Biochemist: The target is the sulfur carrier protein ThiS from Dermatophilaceae: MPDPAHDHHLHAAPDEAPVDADPVGAVRVHVNDEPRTVATGTTCRDLVADLTGRAIGDDGRPLEGPGLGSALAVDGEVVPRGAWALTPLTDGARLEFVTAVQGG

The starting binder is an antibody Fv: VH: EVKLVESGGGLVQPGGSLKLSCAASGINFSDHSMSWVRQTPEKRLEWVAYISKKGKNKYYPDTVKGRFTISRDNAKNSLYLQMSSLRSEDTAMYYCARNLFPYGPYSEDDVWGAGTTVTVSS VL: DIQMTQSPSSLSASLGGKVTITCKASQDLFNDVAWYQHKPGKGPRLLIQYASKLRPDIPSRFTGSGSGRDYSFSISNLEPEDIAIYYCLQDFFDATFGGGTQLEIK

Structure prediction before any mutation:
């Protein structure tokens, strides 16, 4: 019986690029130094909604409940909440996202 | 006419408990988030609780977290605030409010009741 | 927590006059500031949100301005109905009211 895949295990596996059914529609960013792949056309607002689990309006405020105290910078420049919905993520962008969850 | 009417206030000793009610009429109650806000004897306003339309999400400031519980019964058009471990600094006029955090300039206006008084004193 | 320092705590002005109330925050609020009017025996009433956006049906003699940590609220052409306590509110993180300003008209 042949030994199919077990004979060739190597310690140095290559860095895996995401294997996506539609890579044409995707961009890669970093959020707080962690890589993420998002669909082309994903905005800063969409990212903040995903990171916080809160529905975020076109003005960057939560649709319900108290404010999160969130701030976002893209490539070292602060993006105002009012611009989040109009600011698509670009390939290679480096984002810094913070909230005032700690209080104080 | 939209009305919110608070009840259940009274005199209670420190460490005691009290449950406030807010009856809503003239609105579609289940379509609105609700809050409790209090006014102290020094005339300061303090937000104390928020509950989403369906009651799934509840938020409190650190000053009351763990001691106060907001709840709602949408079938009865009623909002509640269960207060426990009461302190003298909880003495206030308590208001229920619709849409304390209105989203956008075109959201419906806030609606407030006239309040119910809680006095925590030995 | 975000502190809101509201000034003055009380003021008195003439009918038809103008008053200005200020709030200073302990950190930047990005215009997440509202102004409320509170009369005895009634609940508070929202006048202004987002620092300067007047709510529908509120007269234009009420105005708000400011940015960063410093916000102002003014009432012009004072009327007797304006006697109340006025509060700023930040809702950038949770919600914190200023200490309030009692307005009297003499």
């Amino acid at each position: 019986m042949p030994d199919p895949a077990h004979d060739h295990h190597l310690h140095a596996a290559p860095d895996e690029a995401p294997v996506d059914a539609d890579p044409v529609g995707a961009v890669r960013v970093h959020v707080n130094d962690e890589p993420r792949t998002v669909a082309t056309g994903t905005t800063c607002r969409d990212l903040v909604a995903d990171l916080t689990g809160r529905a975020i309006g076109d003005d960057g405020r939560p649709l319900e409940g108290p404010g999160l105290g969130s701030a976002l910078a893209v490539d070292g420049e602060v993006v105002p909440r009012g611009a989040w919905a109009l600011t698509p993520l670009t390939d290679g962008a480096r984002l810094e996202f913070v909230t005032a969850v700690q209080g104080g | 006419e939209v009305k919110l009417v608070e009840s259940g206030g009274g005199l209670v000793q420190p460490g005691g408990s009290l449950k406030l009610s807010c009856a809503a009429s003239g609105i579609n109650f289940s379509d609105h988030s609700m809050s409790w806000v209090r006014q102290t004897p020094e005339k300061r306003l303090e937000w104390v609780a928020y509950i989403s339309k369906k009651g799934k999400n509840k938020y409190y400031p650190d000053t009351v977290k763990g001691r106060f519980t907001i709840s709602r019964d949408n079938a009865k058009n009623s909002l509640y605030l269960q207060m426990s471990s009461l302190r003298s600094e909880d003495t206030a006029m308590y208001y229920c409010a619709r849409n304390l955090f209105p989203y956008g300039p075109y959201s419906e206006d806030d609606v407030w009741g006239a309040g119910t008084t809680v006095t925590v004193s030995s | 927590d975000i502190q809101m320092t509201q000034s003055p705590s009380s003021l008195s002005a003439s009918l038809g006059g103008k008053v200005t109330i200020t709030c200073k925050a302990s950190q930047d609020l990005f215009n997440d500031v509202a102004w409320y009017q509170h009369k005895p025996g009634k609940g508070p009433r929202l006048l202004i949100q987002y620092a300067s956006k007047l709510r529908p049906d509120i007269p234009s003699r009420f105005t708000g301005s400011g940015s960063g940590r410093d916000y102002s609220f003014s009432i012009s052409n004072l009327e007797p109905e304006d006697i109340a306590i006025y509060y700023c509110l930040q809702d950038f993180f949770d919600a914190t009211f200023g200490g309030g300003t009692q307005l009297e008209i003499k």

Where do they meet?

Structural biologist: Mainly along the target loop from D59 to G69, plus R81, A100 and V101. Heavy chain (HC) aromatics surround target P66, while the light chain (LC) engages R61 and R81. Binder residues always carry HC or LC here, and numbering is sequential along each chain. Every structure and outcome is a computed prediction, not a lab measurement.

Biochemist: With the starting design as the baseline, is F to T at HC position 101, plus F to N at LC position 93, predicted to bind better?

Structural biologist: No, predicted far worse. HC F101 rests on target G65 and P66, and LC F93 on G69, A100 and V101. Small polar replacements may forfeit that packing, but this design has no reliable pose, and neither change can be singled out.

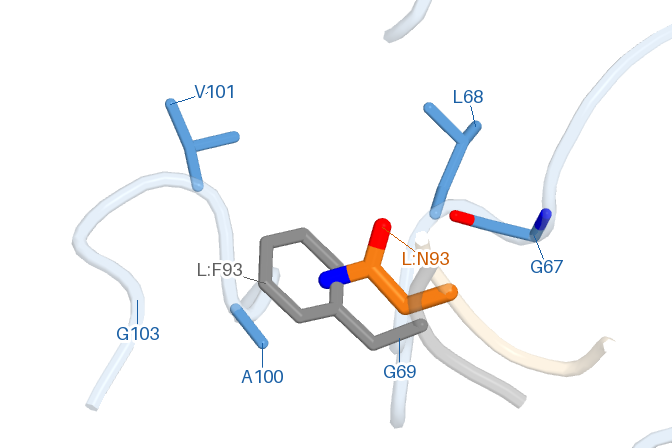
F to N at LC position 93, overlaid on the baseline pose near target G69, A100 and V101, with the old side chain gray, the new orange and the target blue. In every panel, a dashed line is a polar contact in that particular model; the text goes by what most predictions agree on, which may be fewer bonds.

Biochemist: Does binding get worse or better with S to F at HC position 52 and D to V at LC position 94?

Structural biologist: Much worse, the prediction says. HC S52 grazes target E64, and LC D94 makes a backbone hydrogen bond with G67. A ring might crowd E64, but the new contacts are uncertain.

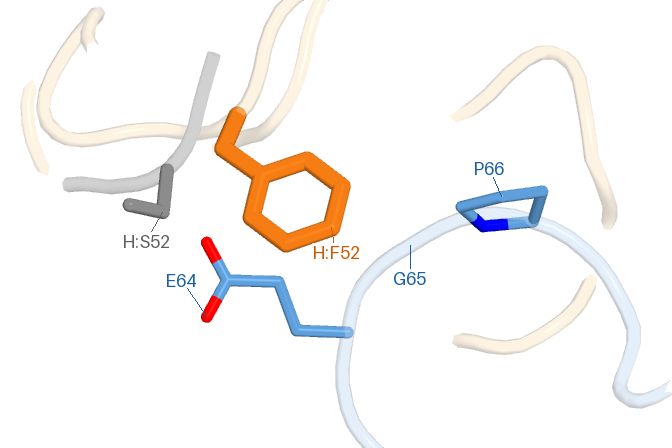
S to F at HC position 52, with target E64, G65 and P66.

Biochemist: Does D to V at LC position 94 alone damage the interface?

Structural biologist: Yes, predicted binding suffers, though less than with the pair. No dependable pose emerges. Branched valine may disfavor the loop shape that lets this backbone meet target G67.

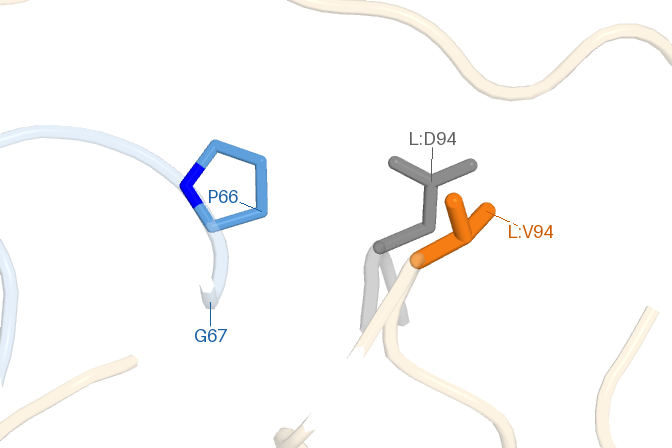
D to V at LC position 94, with target P66 and G67.

Biochemist: Is binding diminished by F to L at LC position 92?

Structural biologist: Yes, predicted to be greatly diminished. LC F92 lies against target G69 and R81, with a backbone hydrogen bond to G69. The leucine design cannot be placed confidently, perhaps because arginine's flat guanidinium favors an aromatic partner.

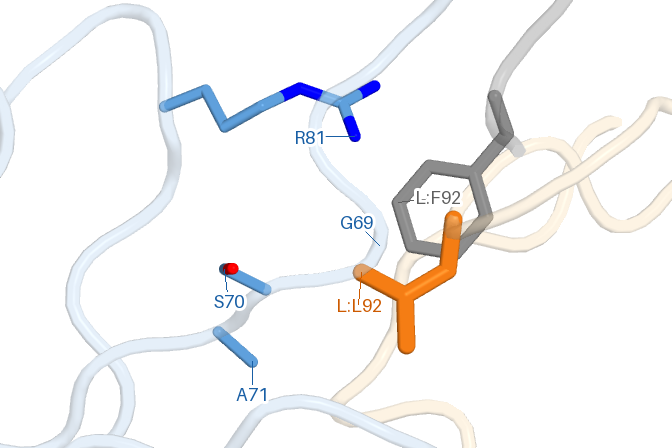
F to L at LC position 92, with target G69 and R81.

Biochemist: Is F to N at HC position 101 predicted to give the better binder?

Structural biologist: No, predicted worse. The pose becomes uncertain. Asparagine presumably cannot replace the broad nonpolar face covering target G65 and P66.

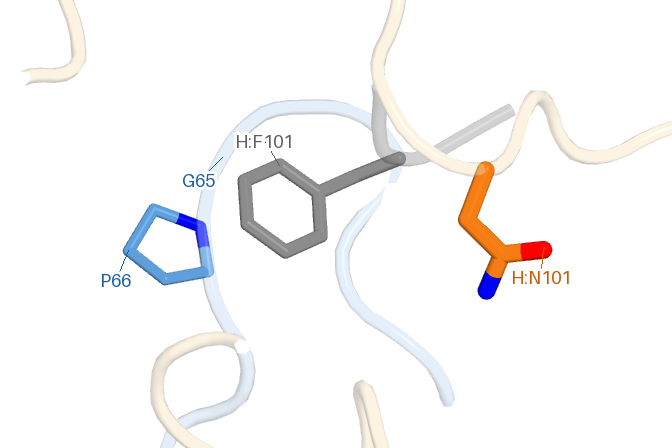
F to N at HC position 101, overlaid on the baseline pose beside target G65 and P66.

Biochemist: And F to L at HC position 101, worse or better?

Structural biologist: Worse, by the prediction, again without a trustworthy pose. Hydrophobicity alone seems insufficient, as glycine and proline often sit well against a flat ring.

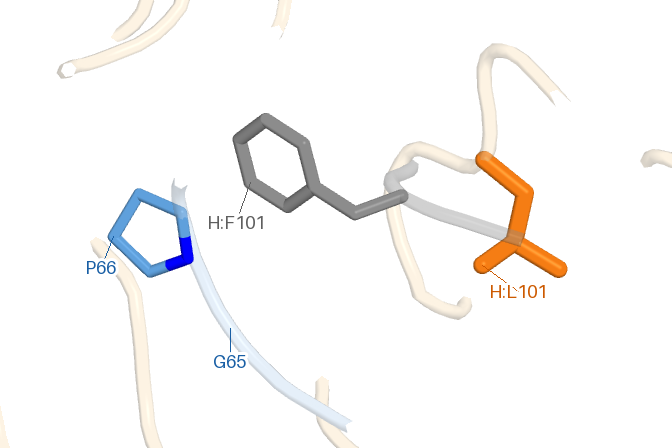
F to L at HC position 101, overlaid on the baseline pose beside target G65 and P66.

Biochemist: Does Y to W at HC position 59, with F to M at LC position 92, damage the interface?

Structural biologist: Yes, modelled binding suffers badly. HC Y59 leans on target P66 and LC F92 on G69 and R81; neither replacement can be located reliably. That fits a need for the LC ring, although the bulkier tryptophan could also contribute.

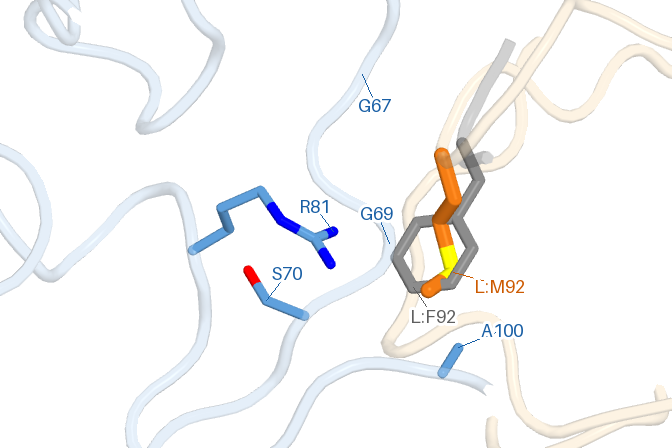
F to M at LC position 92, with target G67, G69 and R81.

Biochemist: Is binding diminished by Y to R at HC position 103 with D to G at LC position 94?

Structural biologist: No, it is predicted to be enhanced, and this becomes the baseline. HC Y103 touches target G57, D59 and L63 and hydrogen-bonds to the D58 backbone. In a shifted pose, HC R103 lies along R61, P62 and L63, hydrogen-bonding to the backbone from P62 to G65. Arginine suits exposed carbonyls, which may offset the like charge of nearby target R54. LC G94 keeps the backbone bond to G67.

HC S33 also gains a hydrogen bond to target E64. HC Y50 trades its G65 bond for bonding and packing with R54, and HC F101 leaves P66. The credit belongs to the changes together.

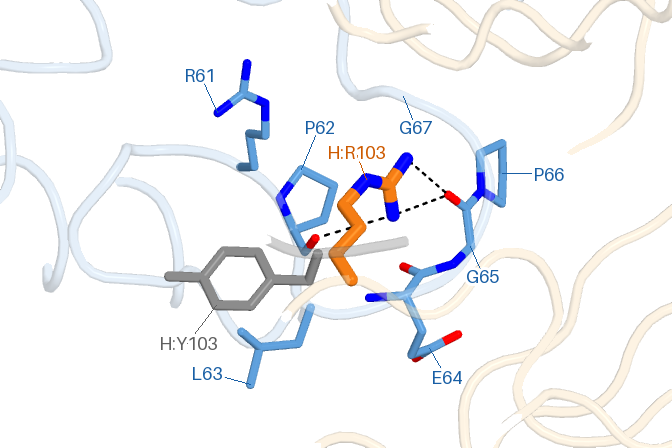
Y to R at HC position 103, with target R61 through G67.

Biochemist: Is D to Y at LC position 91 predicted to improve on that baseline?

Structural biologist: No, predicted worse. The backbone hydrogen bond to target G67 dwindles to a glancing touch, perhaps because the ring displaces the loop. HC S33 loses E64 and HC Y50 loses R54, while the earlier contacts of HC Y50 with G65 and HC F101 with P66 return.

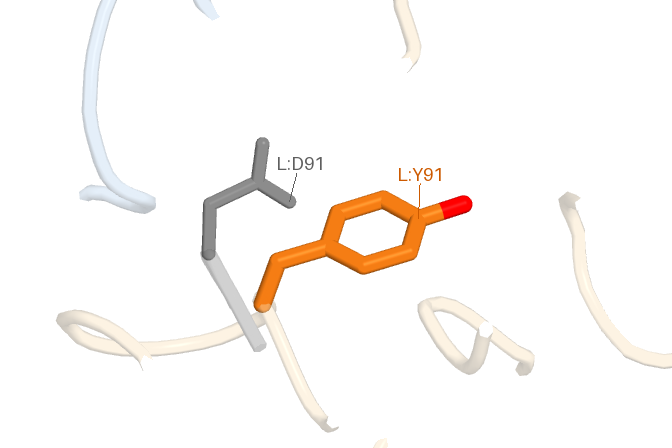
D to Y at LC position 91, with no target residue near enough to draw.

Biochemist: Is binding worse or better with R to W at HC position 103 and G to R at LC position 94?

Structural biologist: Far worse is expected, with no credible pose. Tryptophan cannot reproduce arginine's hydrogen bonding along the target loop, and a long side chain may not fit beside G67. Either could be responsible.

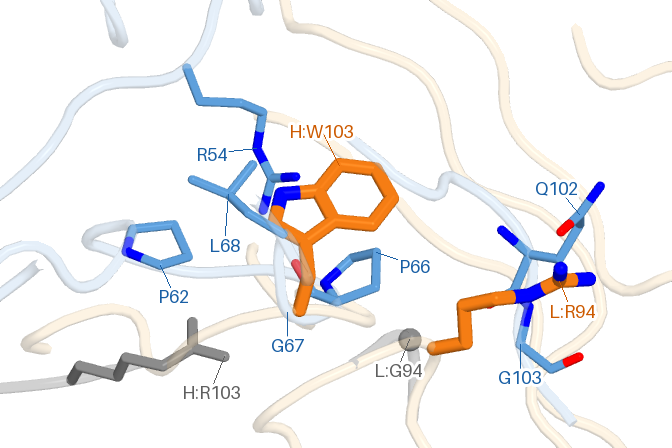
R to W at HC position 103 and G to R at LC position 94, overlaid on the baseline pose near target R54, P62, P66 and G67.

Biochemist: Does N to Y at LC position 31 harm the interface?

Structural biologist: Yes, computed binding suffers. Both residues merely brush target R61, so local contacts don't explain it. The pose shifts, costing HC S33 its E64 bond and HC Y50 its hold on R54, while HC F101 regains P66.

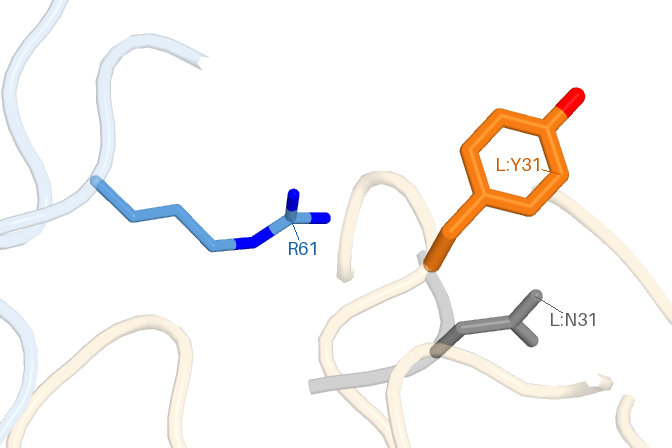
N to Y at LC position 31, with target R61.

Biochemist: Is binding diminished by F to D at LC position 93?

Structural biologist: No, predicted binding is enhanced, and the change joins the baseline. LC F93 touches target G69 and A100 in this pose; aspartate keeps only G69. The contacts don't explain the gain, but the ring appears dispensable here.

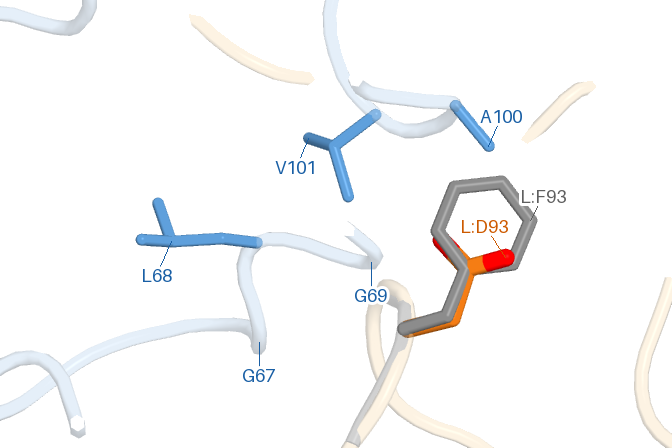
F to D at LC position 93, with the old binder overlaid on the new pose near target G69, A100 and V101.

Biochemist: Is L to Y at HC position 100, with F to I at LC position 30, predicted to bind better?

Structural biologist: No, predicted worse. HC Y100 keeps the backbone bond to target G65 and adds packing there. However, the LC 30 backbone loses its bond to R81, retaining R61. Packing also disappears between HC Y59 and P66, and between LC D32 and R61. These losses may outweigh the gain.

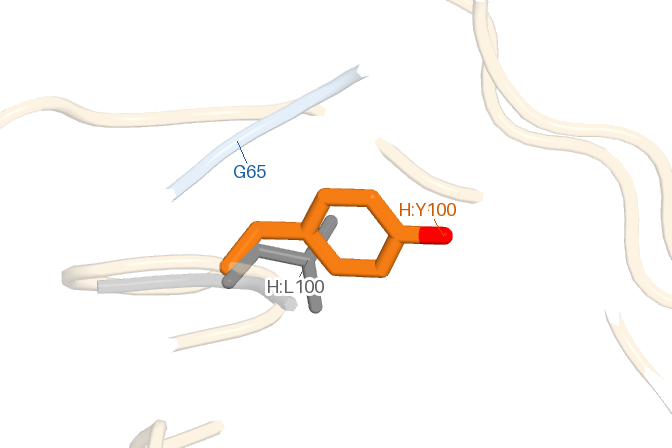
L to Y at HC position 100, with target G65.

Biochemist: What about F to Q at LC position 30 with D to H at LC position 32, worse or better?

Structural biologist: Much worse, as modelled. Target R61 and R81 hydrogen-bond to the LC F30 backbone and form salt bridges with LC D32. The new arrangement is unresolved. Losing the negative charge is a plausible cause, though that change isn't isolated.

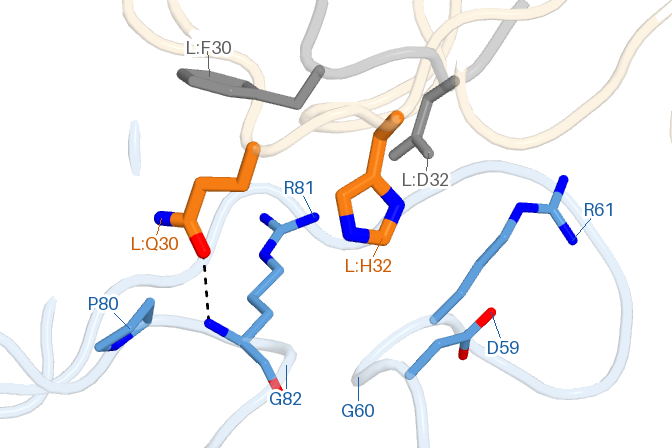
F to Q at LC position 30 and D to H at LC position 32, with target D59, R61 and R81.

Biochemist: Does K to Y at HC position 58, with R to G at HC position 103, damage the interface?

Structural biologist: Yes, predicted binding suffers severely. HC K58 has no steady contact, whereas HC Y58 touches and backbone-bonds to target G104 in a shifted pose. HC G103 retains only the backbone bond to L63. HC Y59 swaps T52 for Q102 and HC F101 regains P66, but HC N99 loses E64 and HC L100 its G65 bond. Contacts at the target's tail probably cannot replace that grip on the loop.

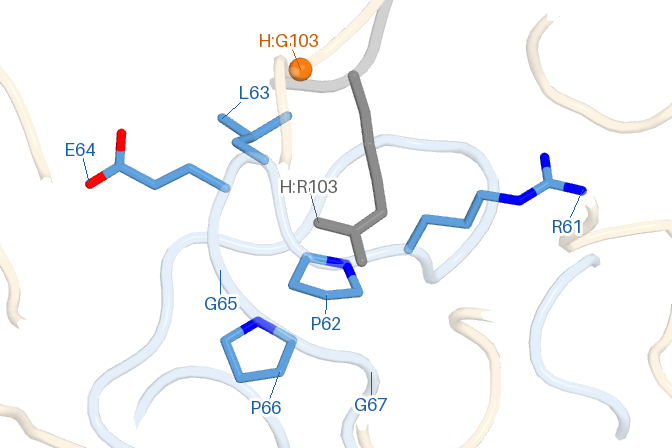
R to G at HC position 103, with target R61 through G67.

Biochemist: Which design comes out best?

Structural biologist: The one carrying Y to R at HC position 103, F to D at LC position 93 and D to G at LC position 94. It is predicted to bind far better than the start, with moderate confidence in its interface: VH: EVKLVESGGGLVQPGGSLKLSCAASGINFSDHSMSWVRQTPEKRLEWVAYISKKGKNKYYPDTVKGRFTISRDNAKNSLYLQMSSLRSEDTAMYYCARNLFPRGPYSEDDVWGAGTTVTVSS VL: DIQMTQSPSSLSASLGGKVTITCKASQDLFNDVAWYQHKPGKGPRLLIQYASKLRPDIPSRFTGSGSGRDYSFSISNLEPEDIAIYYCLQDFDGATFGGGTQLEIK

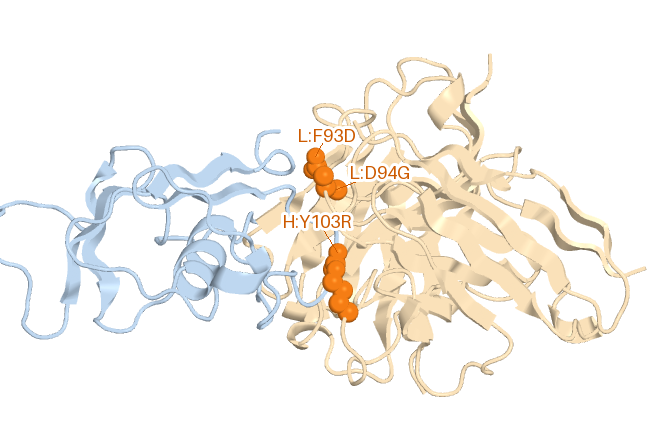
The final complex, with the target pale blue, the binder pale orange and the changed side chains as orange spheres.

Biochemist: So what does this target want?

Structural biologist: The predictions favor a binder that follows its glycine-rich loop with backbone hydrogen bonds, through HC 100, 101 and 103 and LC 91, 92 and 94. They favor arginine at HC 103 paired with glycine at LC 94, and aspartate at LC 93. Acidic LC D32 faces target R61 and R81, while rings meet R81 (LC F92), G65 (HC F101) and P66 (HC W47, HC Y50 and HC Y59).

They disfavor giving up the rings at HC 101 or LC 92, even for leucine, and placing tyrosine at LC 31 or 91 or valine at LC 94. On the weaker evidence of paired changes, they also argue against replacing HC R103 or LC D32.